# Mutating a minibinder against the Mesorhizobium immunity protein Tdi1

A lone tryptophan stands among the aspartates, loops and hydrophobic helix faces that form this site on a T6SS immunity protein Tdi1 domain-containing protein from Mesorhizobium. Its partner here is a 65-residue minibinder. All structures and binding outcomes below are computed predictions, not measurements.

Target sequence: MLQIAMPCEEIDCSGLFDAWVWRIPATHSPLMIGHFGDTVFGAPDGSHWLLSILDGDYQLIARSPADFNLLNKNPQNMDDWFCWNWAAMAFENGIVPKEGQCLGWKIAPALGGRIGIEEIMIYPRRAYLSIQGQLLRQVNQA

Starting binder: MKKSRADRRLERKRAERLEQFSPAQMRRLAASDIEIIERTRAGLTPEELASFNPPPPKKFGGIEV

The binder's first helix runs past that tryptophan, target Trp86, and target Asp79 and Asp80. Its second lies along target Ile131, Leu135 and Val139, and a short third helix leads into a tail near target Tyr123. Each variant is made from and compared with the working design, the best so far. Residues belong to the binder unless labelled as the target's.

## F52L

Phe52, just past the third helix, rests against target Tyr123, Pro124, Ala127 and Ile131. According to the structural model, F52L sharply decreases binding. The variant has no reliable placement on the target, suggesting that a short, branched leucine covers this hydrophobic patch poorly. Phe52 stays.

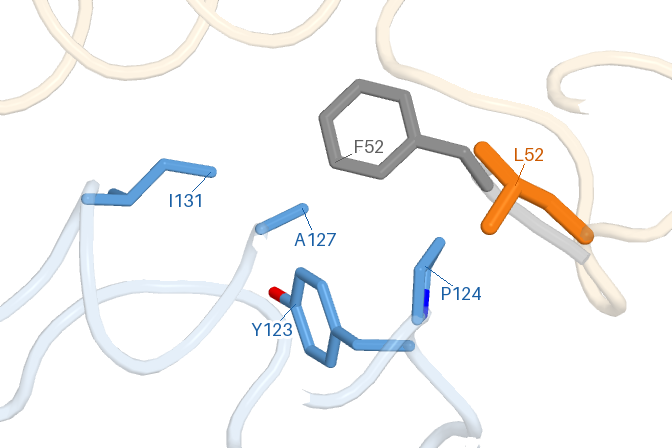
F52L overlaid on the earlier pose beside target Tyr123, Pro124, Ala127 and Ile131, with the old side chain gray, the new one orange and target residues blue. Throughout, dashed lines are the polar contacts of just the one model drawn; some don't hold up in repeat predictions, and the text doesn't count them.

## F60L

Phe60, in the tail, only grazes target Leu111. The predicted binding outlook for F60L is likely neutral. Leucine makes no lasting contact, and the ring probably had little to contribute. The working design stands.

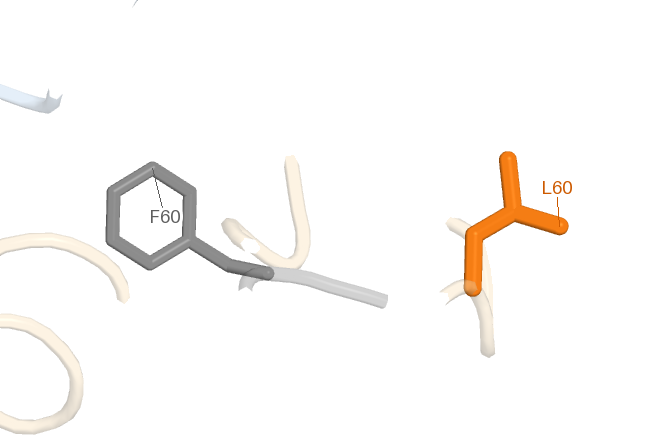
F60L, with the old binder overlaid on the new pose and no target residue near enough to draw.

## R14N, F52N and F60L

Arg14, in the first helix, hydrogen-bonds to the backbone of target Gly112 and Gly113. Phe52 covers its hydrophobic patch, and Phe60 brushes target Leu111. Basically, these mutations push predicted binding far downward. No dependable pose emerges, and the variant is dropped. F60L was harmless alone, so suspicion falls on the asparagines, one too short to mimic arginine and the other polar where a ring sat.

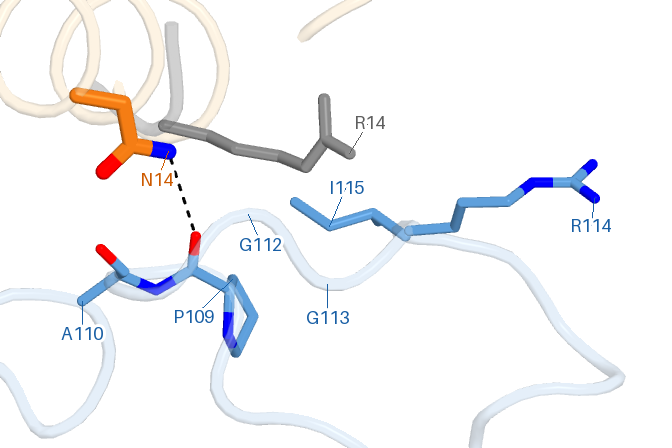
R14N beside target Pro109, Ala110, Gly112, Gly113, Arg114 and Ile115.

## M1I, A30P and S32L

Met1 skims target Met89. In the second helix, Ala30 grazes target Leu111 and Ser32 hydrogen-bonds to target Gln138. Per the model, this set probably impairs recognition. Leu32 trades the hydrogen bond for packing against target Leu135 and Gln138, Ile1 and Pro30 hold no contact, and Met26 leaves target Leu111. The lost bond or a proline-strained helix could be responsible. Nothing carries forward.

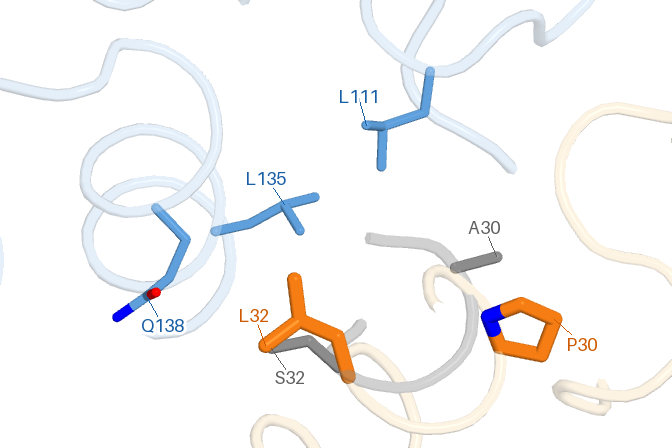
S32L and A30P near target Leu111, Leu135 and Gln138.

## K58M

Lys58, in the tail, leans on target Ile107. According to the structural model, K58M leaves binding essentially unaffected. Methionine does not keep the contact, which therefore seems dispensable. The mutation is not adopted.

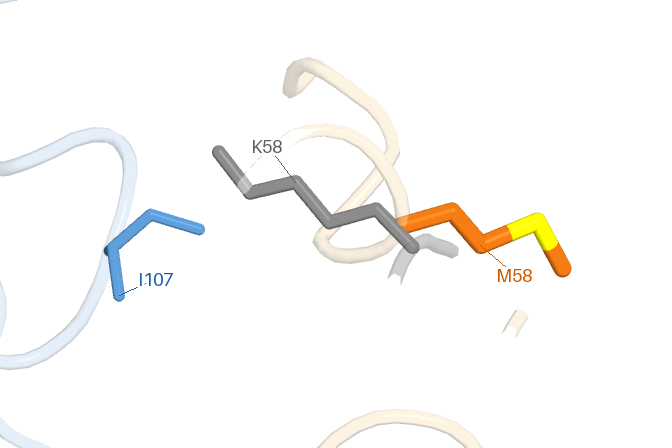
K58M near target Ile107.

## K2P, A6R and P56Y

Ala6, in the first helix, sits against target Asp79 and Asp80, while the loop residues Lys2 and Pro56 have no stable partners. The modelled binding outlook is likely neutral. Arg6 forms a salt bridge with target Asp38 and a hydrogen bond to the backbone of target Trp81. Pro2 grazes target Asn85, and Tyr56 stays free. Arg9 shifts from target Asp80 to Asp57, so gains and losses may cancel. The working design is unchanged.

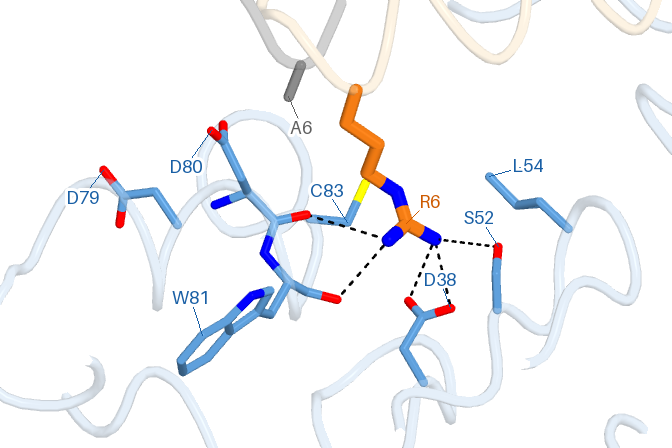
A6R among target Asp38, Asp79, Asp80, Trp81 and Cys83.

## L29W, D33N and K58A

In the second helix, Leu29 touches target Gln138 and Val139, and Asp33 touches target Leu111 and Leu135. Lys58 meets target Ile107. Basically, predicted binding goes nowhere with these mutations. Trp29 also reaches target Leu111 and Ala142, Asn33 keeps the old contacts, and Ala58 has none. Phe21 loses target Ala142, so the larger ring may partly replace existing packing. The set is left behind.

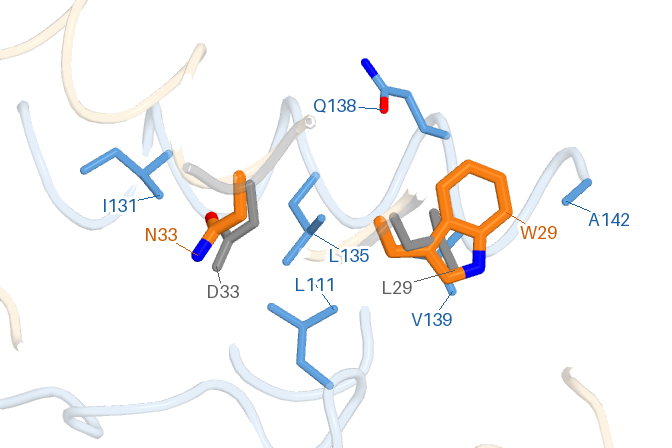
L29W and D33N near target Leu111, Leu135, Gln138, Val139 and Ala142.

## K2P, L10Y and P56Y

Leu10, midway along the first helix, touches target Leu54, while Lys2 and Pro56 are unengaged. Per the model, the combination probably enhances recognition. Tyr10 keeps target Leu54, extends to target Pro109, Arg114 and Ile115, and hydrogen-bonds to the backbone of target Gly113. Pro2 and Tyr56 find no partners, making tyrosine's reach at position 10 the likeliest explanation, though it is not tested alone. All three enter the working design.

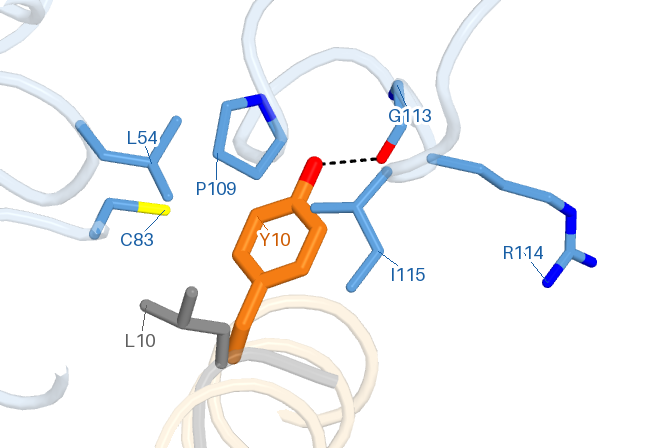
L10Y beside target Leu54, Pro109, Gly113, Arg114 and Ile115.

## R17Y, F21M and F60L

Arg17, late in the first helix, hydrogen-bonds to the backbone of target Asp55 and touches target Ala110 and Val139. The loop residue Phe21 covers target Val139 and Ala142, and Phe60 now meets target Ile107. According to the structural model, these mutations leave binding about the same. Tyr17 lies against target Pro109, Ala110 and Val139, Met21 merely brushes target Ala110, and Leu60 meets target Leu111. Wider packing by Leu29 may offset the losses. None is kept.

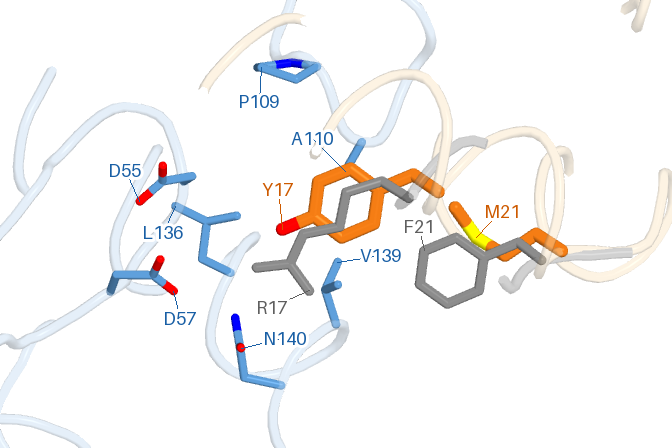
R17Y and F21M near target Asp55, Pro109, Ala110 and Val139.

## D7N, Y10K and I37A

Asp7, in the first helix, hydrogen-bonds to target Trp86 and touches target Ile115. Tyr10 spans from target Leu54 to the loop around target Gly113, and Ile37, in the second helix, meets target Ile131. The predicted binding outlook is strongly negative. With no trustworthy pose, the cause is unclear, although weakening both helices' contacts at once is a plausible reading. The variant is discarded.

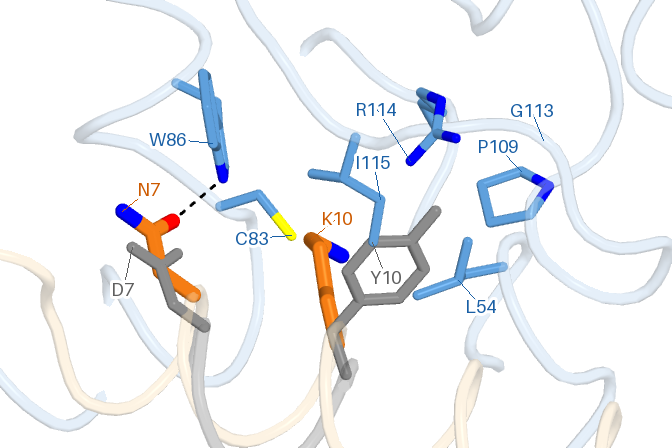
Y10K and D7N near target Leu54, Trp86, Pro109, Gly113 and Ile115.

## E48L, F52Y and G61W

Glu48, in the third helix, touches target Pro124. Phe52 now lies against target Met121, Tyr123 and Pro124, and the tail's Gly61 is free. Basically, this set drives predicted binding steeply downward. The binder finds no convincing position. A hydroxyl may fit badly into the hydrophobic patch, but either other mutation could be to blame. The working design holds.

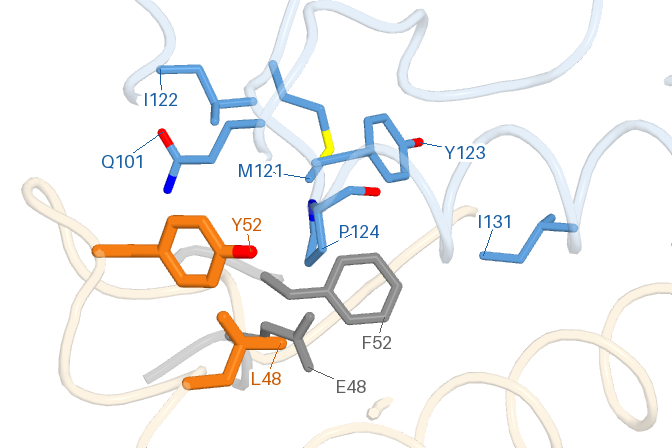
F52Y and E48L overlaid on the earlier pose, near target Met121, Tyr123, Pro124 and Ile131.

## Y10K, R17N and F52M

Tyr10 reaches target Leu54 and Gly113, Arg17 bonds to the backbone of target Asp55, and Phe52 sits by target Tyr123. Per the model, the variant probably leaves recognition intact. Lys10 touches target Cys83, Asn17 disengages, and Met52 contacts target Tyr123, Pro124 and Ile131. Flexible methionine may adapt to the patch where leucine could not, and lysine at position 10 is evidently tolerable in this company. The mutations are not retained.

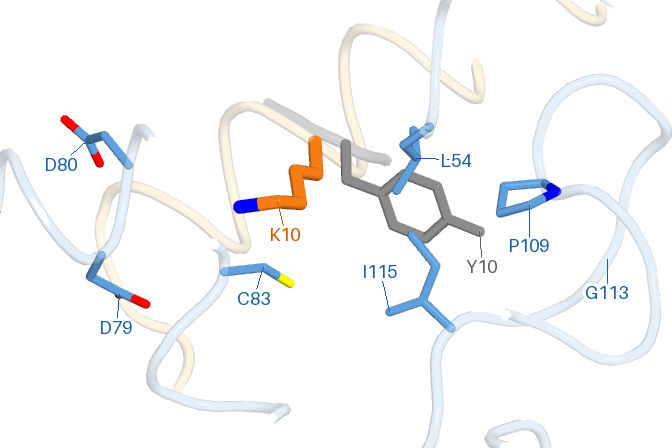
Y10K near target Leu54, Asp79, Cys83, Pro109 and Gly113.

## Y10R

Tyr10 contacts target Leu54, Pro109, Arg114, Ile115 and the backbone of target Gly113. According to the structural model, Y10R increases binding. Arg10 keeps target Leu54 but turns toward target Cys83 and Asp79, forming a salt bridge and a backbone hydrogen bond with the aspartate. Ser4 also bonds to target Asp79. The guanidinium group probably supplies a combination of charge and hydrogen bonding that lysine did not achieve. Y10R joins the working design.

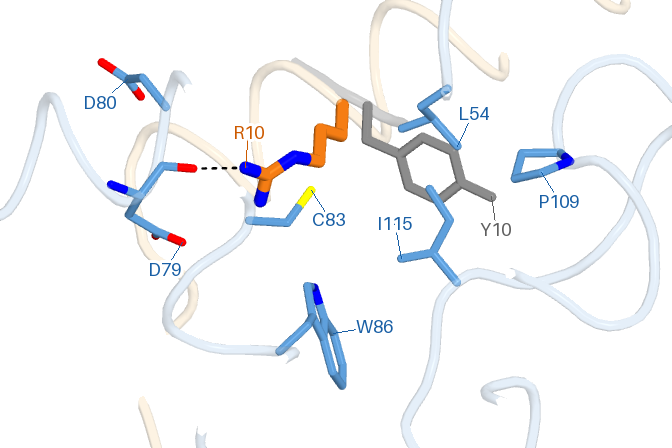
Y10R among target Leu54, Asp79, Asp80, Cys83 and Trp86.

## K13R

Lys13, in the first helix, forms salt bridges with target Asp55 and Asp57. The computed binding outlook for K13R is likely neutral. Arginine pairs only with target Asp57, suggesting that either positive side chain serves here. Lys13 remains for this step.

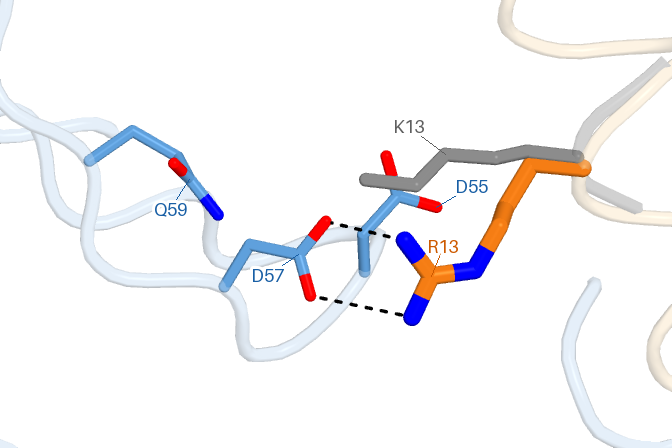
K13R beside target Asp55, Asp57 and Gln59.

## R14I, I36L and N53I

Arg14 bonds to the backbone of target Gly112 and Gly113 and touches target Pro109 and Ile115. Ile36, in the second helix, meets target Ile131 and Gln134, and the tail's Asn53 skims target Met121 and Ile122. Basically, these mutations send predicted binding far downward. Ile14 touches target Leu54 and Pro109 but cannot hydrogen-bond through its side chain. Leu36 swaps target Ile131 for Leu135, Ile53 stays marginal, and Arg10 loses its salt bridge. Releasing the glycine loop may unsettle the first helix, though the mutations cannot be separated. The set is dropped.

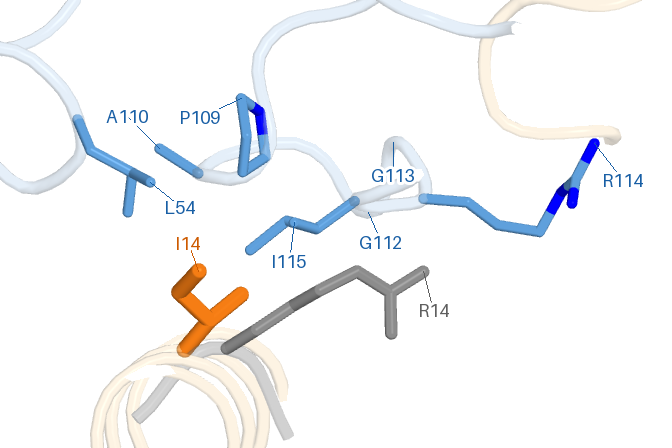
R14I near target Leu54, Pro109, Gly112, Gly113 and Ile115.

## R5P, R14M and F52T

Arg5, at the start of the first helix, hydrogen-bonds to target Gln76 and Asn77 and pairs with target Asp80. Arg14 holds the glycine loop, and Phe52 touches target Tyr123 and Pro124. Per the model, this combination probably impairs recognition. Pro5 only brushes target Gln76, Met14 rests on target Asp55, Pro109 and Ala110, and Thr52 keeps the ring's partners. The arginines' lost polar bonds are a likely cost, and the smaller threonine may add to it. Nothing is adopted.

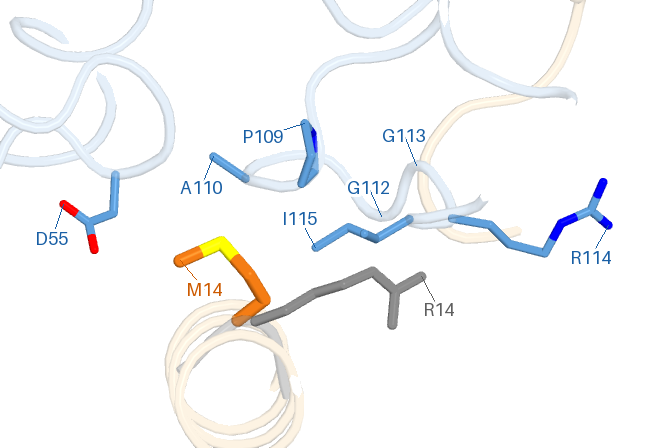
R14M near target Asp55, Pro109, Ala110, Gly112 and Gly113.

## S4E, L18F and P55D

Ser4, just before the first helix, hydrogen-bonds to target Asp79. Leu18, at that helix's far end, touches target Leu111 and Gly112, and the tail's Pro55 meets target Lys106. According to the structural model, these mutations greatly decrease binding. Glu4 bonds to target Asn85 but brings negative charge close to target Asp79, which loses its salt bridge with Arg10. Phe18 keeps only target Gly112, and Asp55 of the binder finds no partner. Charge repulsion is a plausible contributor. The working design stands.

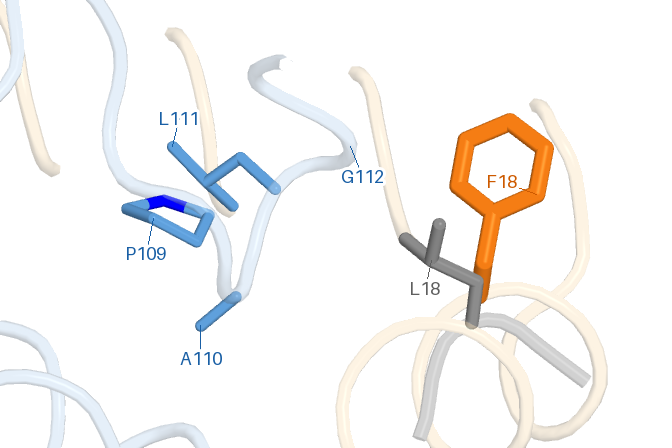
L18F beside target Pro109, Ala110, Leu111 and Gly112.

## K13R, D33T and K59Q

Lys13 pairs with target Asp55 and Asp57, Asp33 lies against target Leu111 and Leu135, and the tail's Lys59 has no lasting contact. The predicted binding outlook is likely positive. Arg13 pairs with target Asp57, Thr33 touches target Leu111, and Gln59 stays free. Elsewhere, Arg17 bonds to target Asn140, and Gly43 and Glu48 engage target Arg126. K13R alone was neutral, as was the variant that removed the charge at position 33 with asparagine, so the local contacts do not readily explain the gain. All three are carried forward.

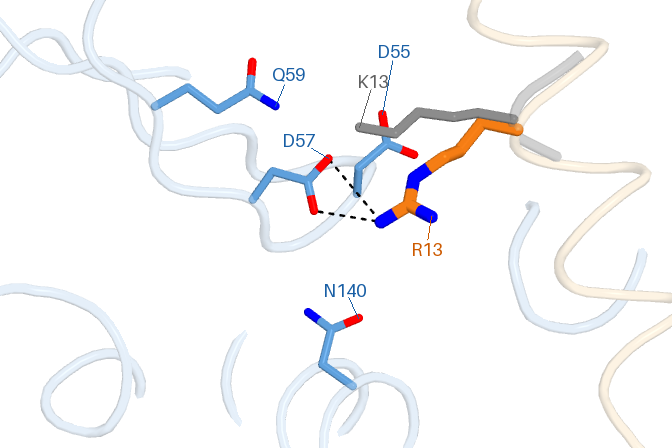
K13R near target Asp55, Asp57, Gln59 and Asn140.

## The resulting design

The best design carries K2P, L10R, K13R, D33T, P56Y and K59Q. It is predicted to bind far better than the start, with a confidently modelled interface.

Final binder: MPKSRADRRRERRRAERLEQFSPAQMRRLAASTIEIIERTRAGLTPEELASFNPPYPKQFGGIEV

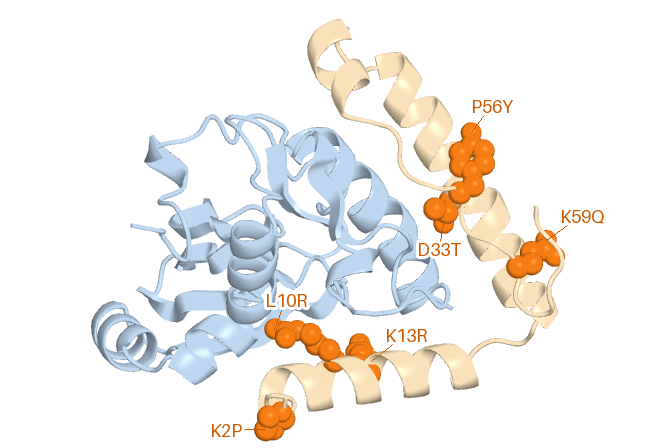
The final complex, with the target pale blue, the binder pale orange and side chains that differ from the start as orange spheres.

## What this target wants

The predictions favor a positively charged first helix facing the target's aspartates. Arginine at position 10, reaching target Asp79, has the clearest support. Arg5 pairs with target Asp80, and position 13 accepts lysine or arginine opposite target Asp57. Arg14 appears to need its long hydrogen-bonding side chain for the backbone of target Gly112 and Gly113: every replacement fares worse, though always alongside other mutations. Asp7 keeps its bond to target Trp86.

Along the second helix, the favored design sets Leu29, Thr33, Ile36 and Thr40 against the largely hydrophobic surface of target Leu111, Ala127, Ile131 and Val139, with Ser32 and Arg39 bonding to target Gln138 and Gln134. Position 52 is best left as phenylalanine over target Tyr123 and Pro124, with methionine tolerated in one combination. Tail positions 58 and 60 seem to matter little.

The predictions argue most directly against leucine at position 52. On evidence from combined mutations, they also discourage polar residues there, added negative charge near target Asp79, and proline within the second helix.